Editing a minibinder against a bacterial 8-oxo-dGTP diphosphatase

The starting design is a 63-residue minibinder that lays its third strand alongside a strand of the target, a bacterial 8-oxo-dGTP diphosphatase. All structures and outcomes here are computed predictions, untested by experiment.

Target sequence: MTRAVPRTVRVVAALIPRPGPEDGGPRYLVQQRLPGGSRALLWEFPGGKVEAGETDEAALARECREELDVELSVGRRLWEGRHTYPDLTVELVLLAATIVSGEPKPLGAHQLAFHTPTEMQALPFCEADIPLLDDLLAGRLGALD

Starting binder sequence: MSEEFLEALARHLFGEHAKLYEGPSIEFNPETKIYTLRFRNGSIIYMTLENFEALREAIEAEQ

The predicted pose of the binder on its target:
């Protein structure tokens, strides 16, 4: 049996509401991962790894500019969690964000979608994101406002 | 696009939940090469030309 020291990566993600009126409940931007890699075709909230020397907020803005071609206004942290895969641990942090310019484009994803949390339950999500989605459905994220 | 195509599209994208995703309008922007699908329930999907065409081919192969 190999005793590996698990790698830990810090990943930021954005809770980005659909612009405009909320008809039928709030919808948030989610993305489907590209085929052919780890967790291929699974859904996740948009974001990416925090690089050395970056704040969470700067990493999120950079990732969303690169992957979505949008400018975000990044707000407060809404949720944090850990998920341990066999070869690494993910520290996932969700931040509130709004699009201040640009229309989302799937530049690093197979597709993008604005869905309600109930609709997201029908999608195969990355394991690290499932506890986040559960808390979003339960209204626990908004309890800190 | 035919009603049959739109039903198959919803099945490919949403599986057993496809009935919730009626009547997409499908727009293509030739400058960005992005398709935007807007469903009556308020869902919006953005996908590249390449991904949409692969999806179309998969649907047509079922016919």
């Amino acid at each position: 049996m190999t005793r590996a020291v698990p790698r830990t990566v810090r990943v930021v993600a954005a809770l980005i509401p659909r612009p405009g009126p909320e008809d039928g409940g709030p919808r948030y931007l989610v993305q489907q991962r590209l085929p052919g890699g780890s967790r291929a075709l699974l859904w996740e909230f948009p974001g990416g790894k925090v690089e050395a020397g970056e704040t969470d907020e700067a990493a999120l803005a950079r990732e969303c500019r690169e992957e979505l071609d949008v400018e975000l206004s990044v707000g407060r942290r809404l949720w944090e969690g850990r998920h341990t895969y066999p070869d690494l641990t993910v520290e996932l942090v969700l931040l509130a964000a709004t699009i201040v310019s640009g229309e989302p484009k799937p530049l690093g994803a197979h597709q993008l979608a604005f869905h309600t949390p109930t609709e997201m339950q029908a999608l195969p999500f990355c394991e690290a994101d499932i506890p986040l989605l559960d808390d979003l459905l339960a209204g626990r994220l908004g309890a800190l406002d | 696009m035919s009603e049959e195509f739109l039903e198959a599209l919803a099945r490919h994208l949403f599986g057993e939940h496809a009935k919730l995703y009626e009547g997409p309008s499908i727009e293509f922007n030739p400058e960005t090469k992005i398709y935007t699908l807007r469903f009556r329930n308020g869902s919006i999907i953005y996908m590249t030309l390449e991904n949409f065409e692969a999806l179309r081919e998969a649907i047509e192969a079922e016919q």

The binder's Ile44 and Tyr46 form backbone hydrogen bonds with the target's Phe114 and Leu112, respectively. At one end of this pairing, binder residues 41 to 43 meet the target's Arg18, Arg27, His115 and Glu119. At the other, Asn51 in the binder's second helix reaches the target's His110. Around the rim, the binder's Phe14, His17, Tyr21, Thr32 and Ile34 rest against target residues His115, Ala122, Glu119, Lys105 and Pro106, in that order.

Each candidate is made by editing the best design so far, called the reference, and is compared with it. Edits always refer to the binder.

After p.Ser43His, the first candidate is predicted to show a large loss in affinity. In the reference, Ser43 lies on the third strand and hydrogen-bonds to the target's Arg27, His115 and Glu119. With histidine there, the binder has no reliable placement on the target. Serine's small hydroxyl can both donate and accept hydrogen bonds, and a ring probably cannot fit among the same partners. Serine stays.

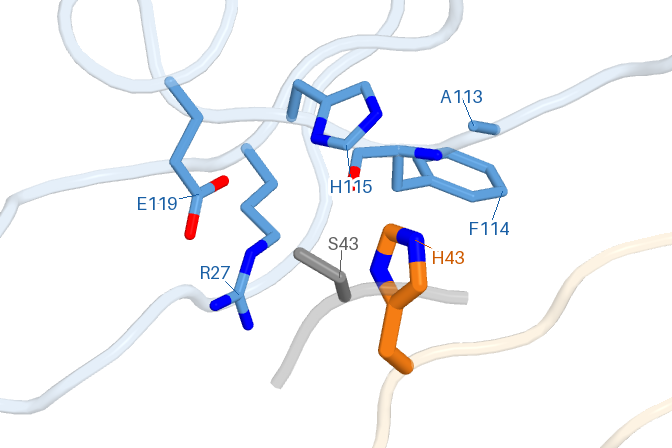
The p.Ser43His edit near target Arg27, His115 and Glu119, with the old side chain gray, the new one orange and target residues blue. The close-ups each come from a single predicted structure, whose polar contacts are dashed; the text follows the consensus of the predictions, so the two can differ.

The complex formed with the binder bearing p.Tyr46Glu is predicted to be much looser than the reference. Tyr46 hydrogen-bonds to the target's Glu103 and lies against Pro104, Pro106, Leu112 and Phe114, whereas the glutamate candidate yields no trustworthy arrangement. A negative charge plausibly suits neither this largely nonpolar patch nor the acidic Glu103 beside it. The edit is dropped.

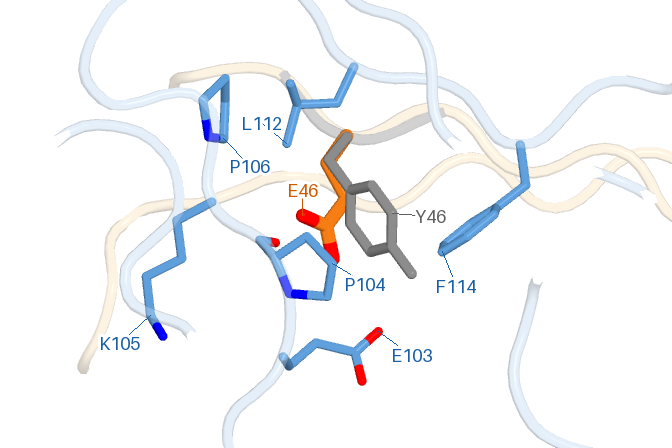
The p.Tyr46Glu variant laid onto the earlier design's pose, with target Glu103, Pro106, Leu112 and Phe114.

The p.Met47Glu substitution sharply reduces predicted affinity. Met47, on the third strand, only grazes the target's Pro106, His110 and Gln111, yet the edited binder cannot be placed with confidence. Such light contacts do not explain the loss, though methionine may support the binder's own fold. It is retained.

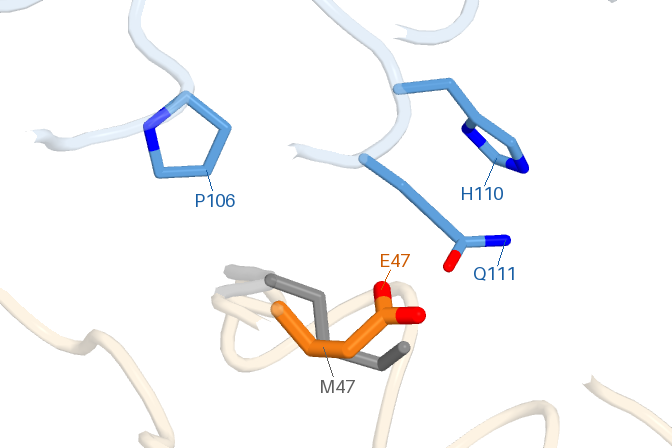
The p.Met47Glu edit beside target Pro106, His110 and Gln111.

After p.Ile44Lys, the binder is expected to lose much of its affinity. Ile44 pairs with the backbone of the target's Phe114 and nestles against both that residue and Arg18. With lysine, the binding mode becomes uncertain. The edit trades a branched, strand-favoring side chain for a flexible one and may bring a positive charge too close to Arg18. The reference stands.

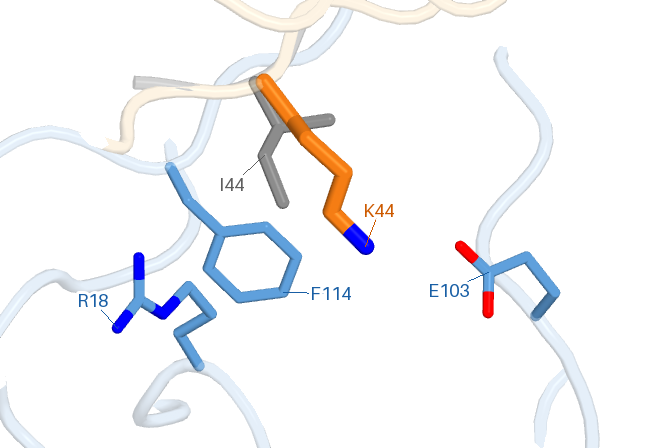
The p.Ile44Lys variant laid onto the earlier design's pose, with target Arg18, Glu103 and Phe114.

With p.Asn51Val, the modelled complex is tighter than the reference. Asn51, in the second helix, hydrogen-bonds to the target's His110, including its backbone. Valine gives up this bonding but still leans on the histidine. Exposed hydrogen bonds compete with water and often contribute little, so a compact nonpolar contact may serve better. This candidate becomes the reference.

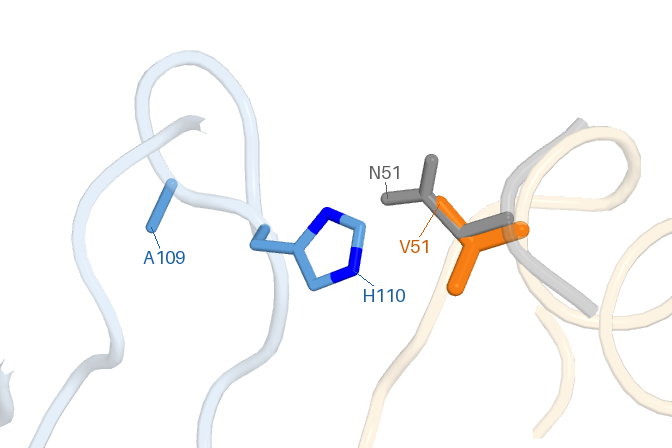
The p.Asn51Val edit next to target Ala109 and His110.

Together, p.Tyr21Val and p.Ile44Met greatly reduce predicted affinity. In the reference, the binder's loop residue Tyr21 lies against the target's His115 and Glu119, while Ile44 meets Arg18 and Phe114. The candidate has no dependable docked structure. Valine may be too short to replace the ring, and methionine lacks isoleucine's branching, but the effects cannot be separated. Neither edit is kept.

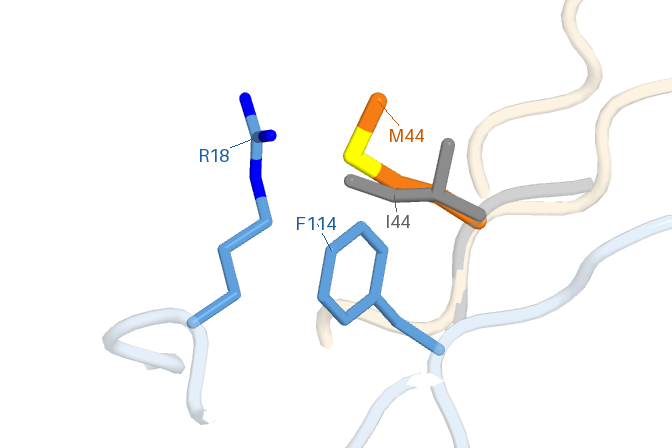
The p.Ile44Met edit with target Arg18 and Phe114.

After p.Gly42Val and p.Tyr46Arg, the prediction is a steep fall in affinity. The backbone of binder Gly42 hydrogen-bonds to the target's Arg18, and Tyr46 covers the patch around Leu112. How the edited binder sits is unresolved. Valine could strain a backbone shape that glycine permits, and arginine could be a poor match for the nonpolar surface, even with Glu103 nearby. Either might be responsible, and both are discarded.

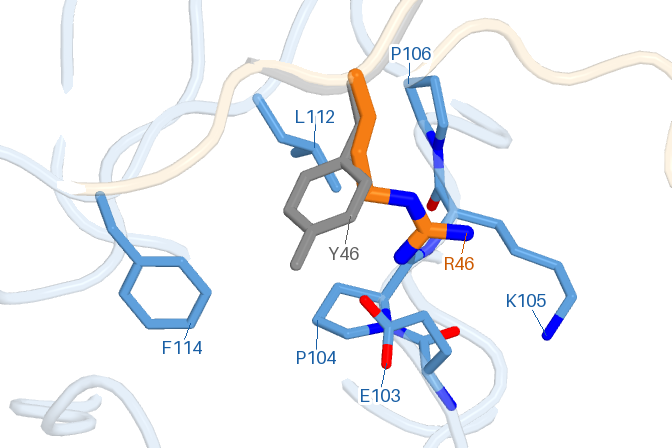
The p.Tyr46Arg variant laid onto the earlier design's pose, with target Glu103, Pro106, Leu112 and Phe114.

The complex with the binder bearing p.Tyr46Ile is predicted to be far tighter than the reference. Isoleucine keeps the backbone hydrogen bonding and packing with the target's Leu112, while giving up tyrosine's contacts with Glu103, Pro104, Pro106 and Phe114. The neighboring binder residue, Ile45, now touches the target's Ala113.

A shorter reach can therefore accompany a better design. Isoleucine is nonpolar and beta-branched, meaning that it forks right next to the backbone, a shape that favors strands. It may steady the pairing enough to outweigh the lost contacts. This candidate is the new reference.

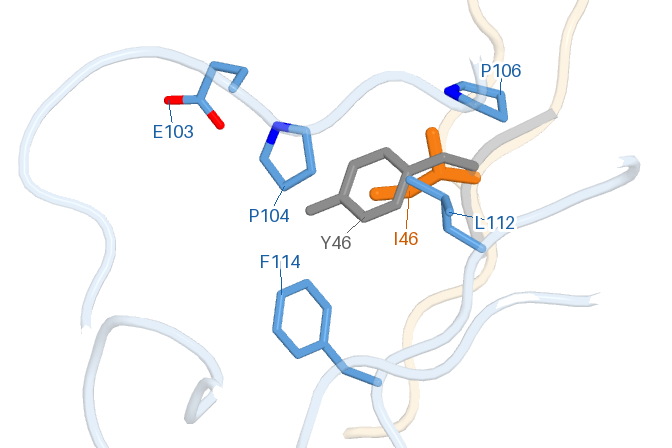
The p.Tyr46Ile edit among target Glu103, Pro104, Pro106, Leu112 and Phe114.

The p.Ile46Ser substitution severely weakens predicted binding. Where isoleucine pairs with and rests against the target's Leu112, serine leaves the binder without a convincing position. Small, polar and less inclined to form strands, it probably offers too little to this nonpolar patch. Isoleucine remains.

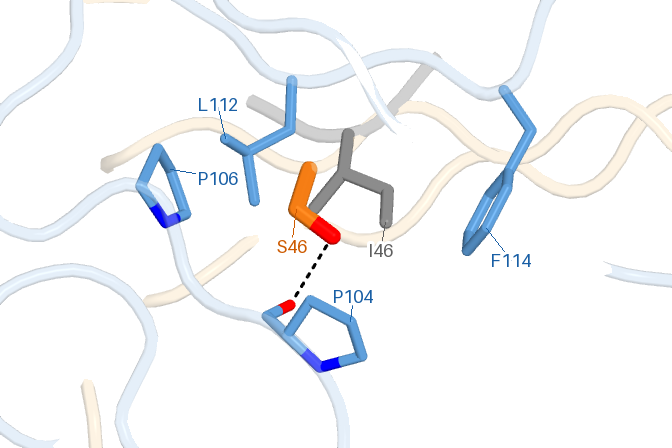
The p.Ile46Ser edit facing target Pro104, Pro106, Leu112 and Phe114.

After p.Ser43Trp and p.Ile45Gln, the binder shows a large computed loss in affinity. The reference uses Ser43 to hydrogen-bond with the target's Arg27, His115 and Glu119, and Ile45 to contact Ala113. No reliable complex emerges for the candidate. Tryptophan likely crowds the serine site, as histidine seems to, but glutamine also removes a nonpolar, strand-favoring residue and may share the blame. Both edits are dropped.

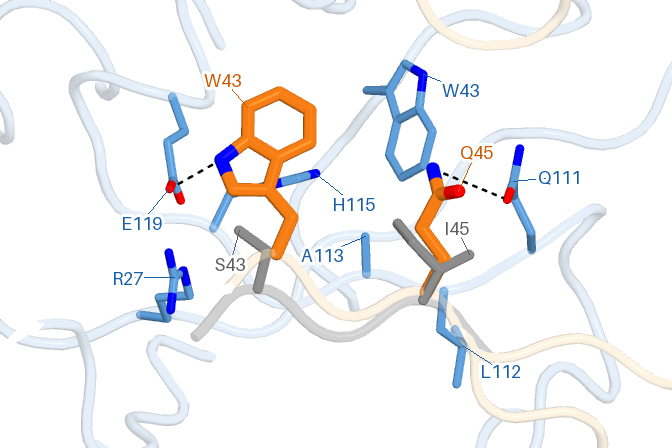
The p.Ser43Trp and p.Ile45Gln edits with target Arg27, Ala113, His115, Glu119 and the target's own Trp43.

Bearing p.Gly42Ala and p.Val51Ala, the binder is expected to form a much looser complex. Gly42 hydrogen-bonds through its backbone to the target's Arg18, and Val51 rests on His110. With both alanines, the binder's placement is in doubt. Even a methyl group may be too much at position 42, or alanine may be too small at 51, and this pair cannot tell which. The reference is unchanged.

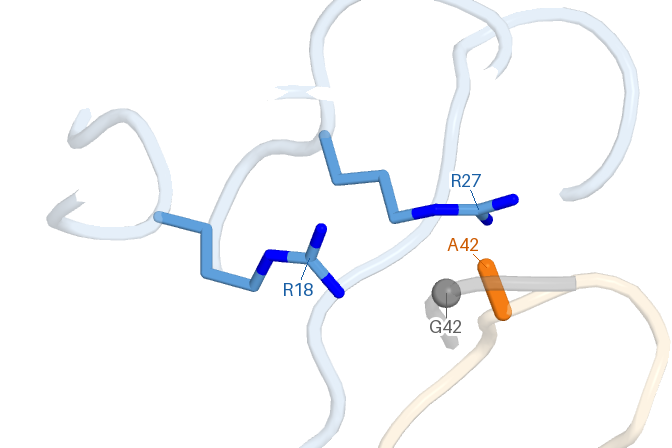
The p.Gly42Ala edit near target Arg18 and Arg27.

The p.Glu4Ala and p.Ile45Val substitutions together enhance predicted affinity. Position 4, in the first helix, has no lasting contact with the target before or after. At position 45, isoleucine's packing against the target's Ala113 gives way to valine's light brush with Gln111, Leu112 and Ala113. Valine preserves the branching with less bulk, and alanine favors helices, but the contacts do not explain the gain and neither edit is tested alone. Both enter the reference.

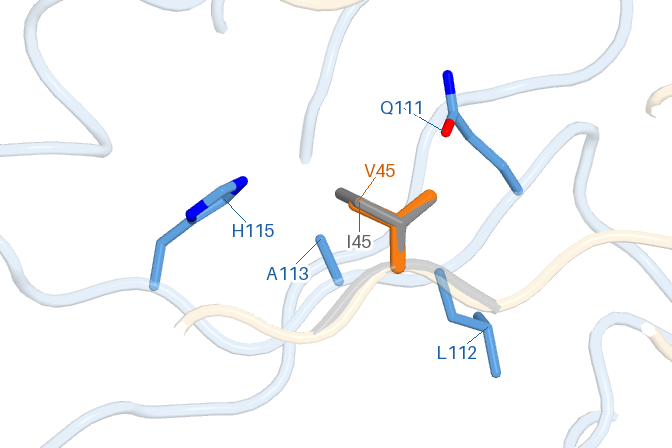
The p.Ile45Val edit alongside target Gln111, Leu112, Ala113 and His115.

After p.Glu57Lys, the binder is predicted to roughly match the reference in affinity. Neither side chain at this position in the second helix engages the target consistently, which probably explains why reversing the charge matters so little. The edit is not adopted.

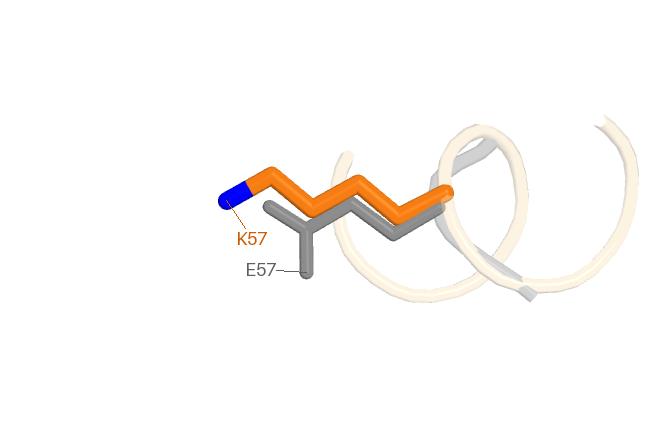
The p.Glu57Lys edit, with no target residue close enough to draw.

The modelled complex with p.Leu49Glu is about as tight as the reference. Position 49, also in the second helix, stays clear of the interface with either residue. Glutamate thus seems tolerable here, in contrast to positions 46 and 47 on the pairing strand. With no clear gain, leucine stays.

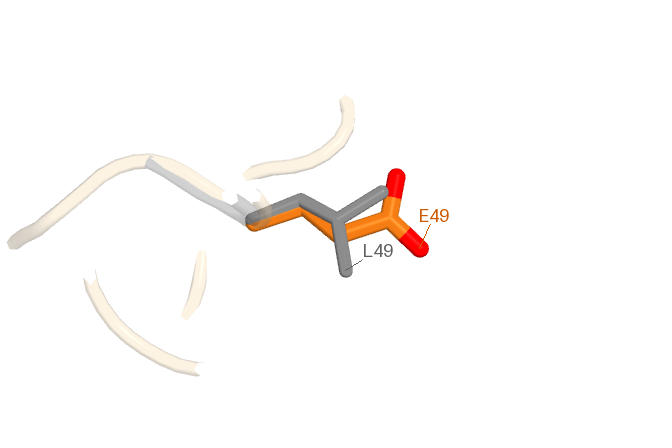
The p.Leu49Glu edit, with no target residue within drawing range.

The p.Ile34Val and p.Ile46Leu substitutions together reduce predicted affinity. On the second strand, Val34 keeps the contact with the target's Pro106 and adds Lys105. Leu46 preserves the backbone pairing with Leu112, and its side chain meets Leu112 and Phe114. The added contacts do not account for a loss. Leucine's lack of beta-branching might, although the edit at 34 could equally contribute. Both isoleucines are retained.

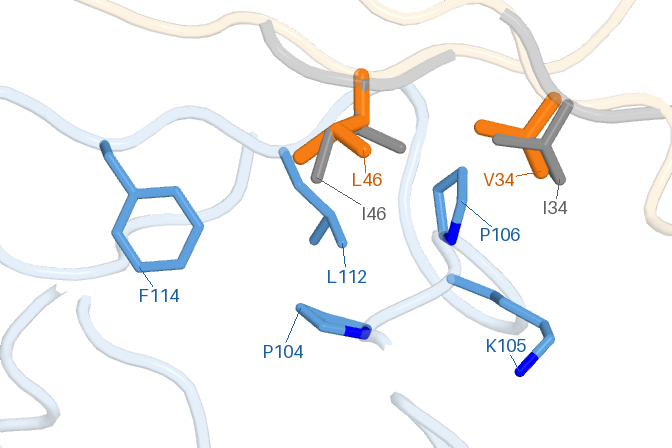
The p.Ile34Val and p.Ile46Leu edits with target Lys105, Pro106, Leu112 and Phe114.

After p.Ser43Ile, the binder is expected to suffer a large drop in affinity. Isoleucine presses against the target's His115 and Glu119 but cannot reproduce serine's hydrogen bonds to them or to Arg27. The disturbance spreads: binder Phe14 loses His115, Asn41 loses its hydrogen bond to Glu119, and the Gly42 backbone switches from Arg18 to Arg27. The chemistry that suits position 46 apparently disrupts this polar cluster, and serine is kept.

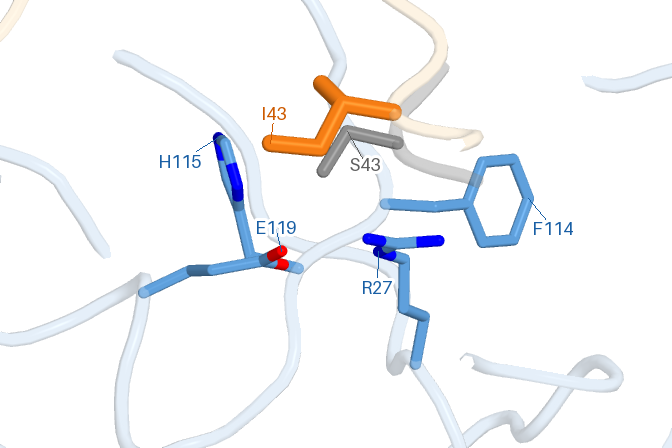
The p.Ser43Ile edit amid target Arg27, Phe114, His115 and Glu119.

The complex with the binder bearing p.His17Asn is predicted to differ little in tightness from the reference. The binder's loop residue His17 rests against the target's Ala122, which asparagine only skims, while binder Ile34 picks up a contact with Lys105. These rim contacts appear to matter little, or to offset each other. The edit is not carried forward.

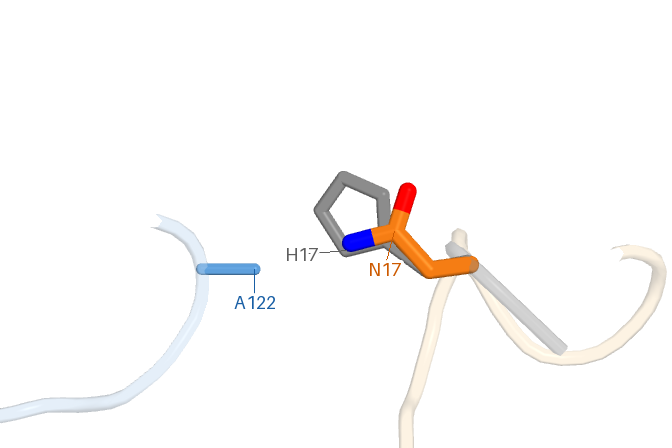
The p.His17Asn edit beside target Ala122.

The best design overall carries p.Glu4Ala, p.Ile45Val, p.Tyr46Ile and p.Asn51Val. It is predicted to bind far better than the starting design, with a confidently modelled interface.

Final binder sequence: MSEAFLEALARHLFGEHAKLYEGPSIEFNPETKIYTLRFRNGSIVIMTLEVFEALREAIEAEQ

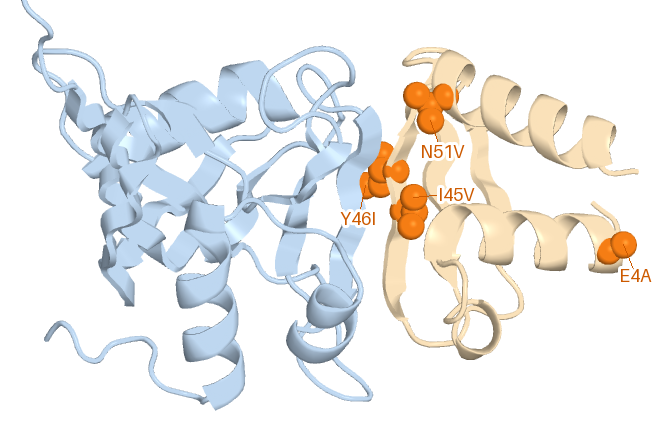
The whole final complex, with the target pale blue, the binder pale orange and side chains that differ from the start as orange spheres.

For this target, the predictions favor a binder strand whose positions 44 and 46 pair with the backbones of the target's Phe114 and Leu112. Nonpolar, beta-branched side chains suit this stretch: isoleucine at 44 and 46, and valine at 45, though valine's benefit appears only alongside p.Glu4Ala. Beyond the strand, they favor valine over asparagine at binder position 51, against the target's His110.

Toward the target's Arg18, Arg27, His115 and Glu119, the predictions favor small residues and hydrogen bonds. Ser43 outperforms every replacement tried, with Asn41 and Gly42 bonding beside it. Glycine is the cautious choice at 42, where substitutions are tested only in combination. Binder positions 17, 49 and 57 tolerate the edits tried but gain nothing clear. The changes to avoid are bulk at 43, lysine at 44, glutamate or serine at 46, and glutamate at 47.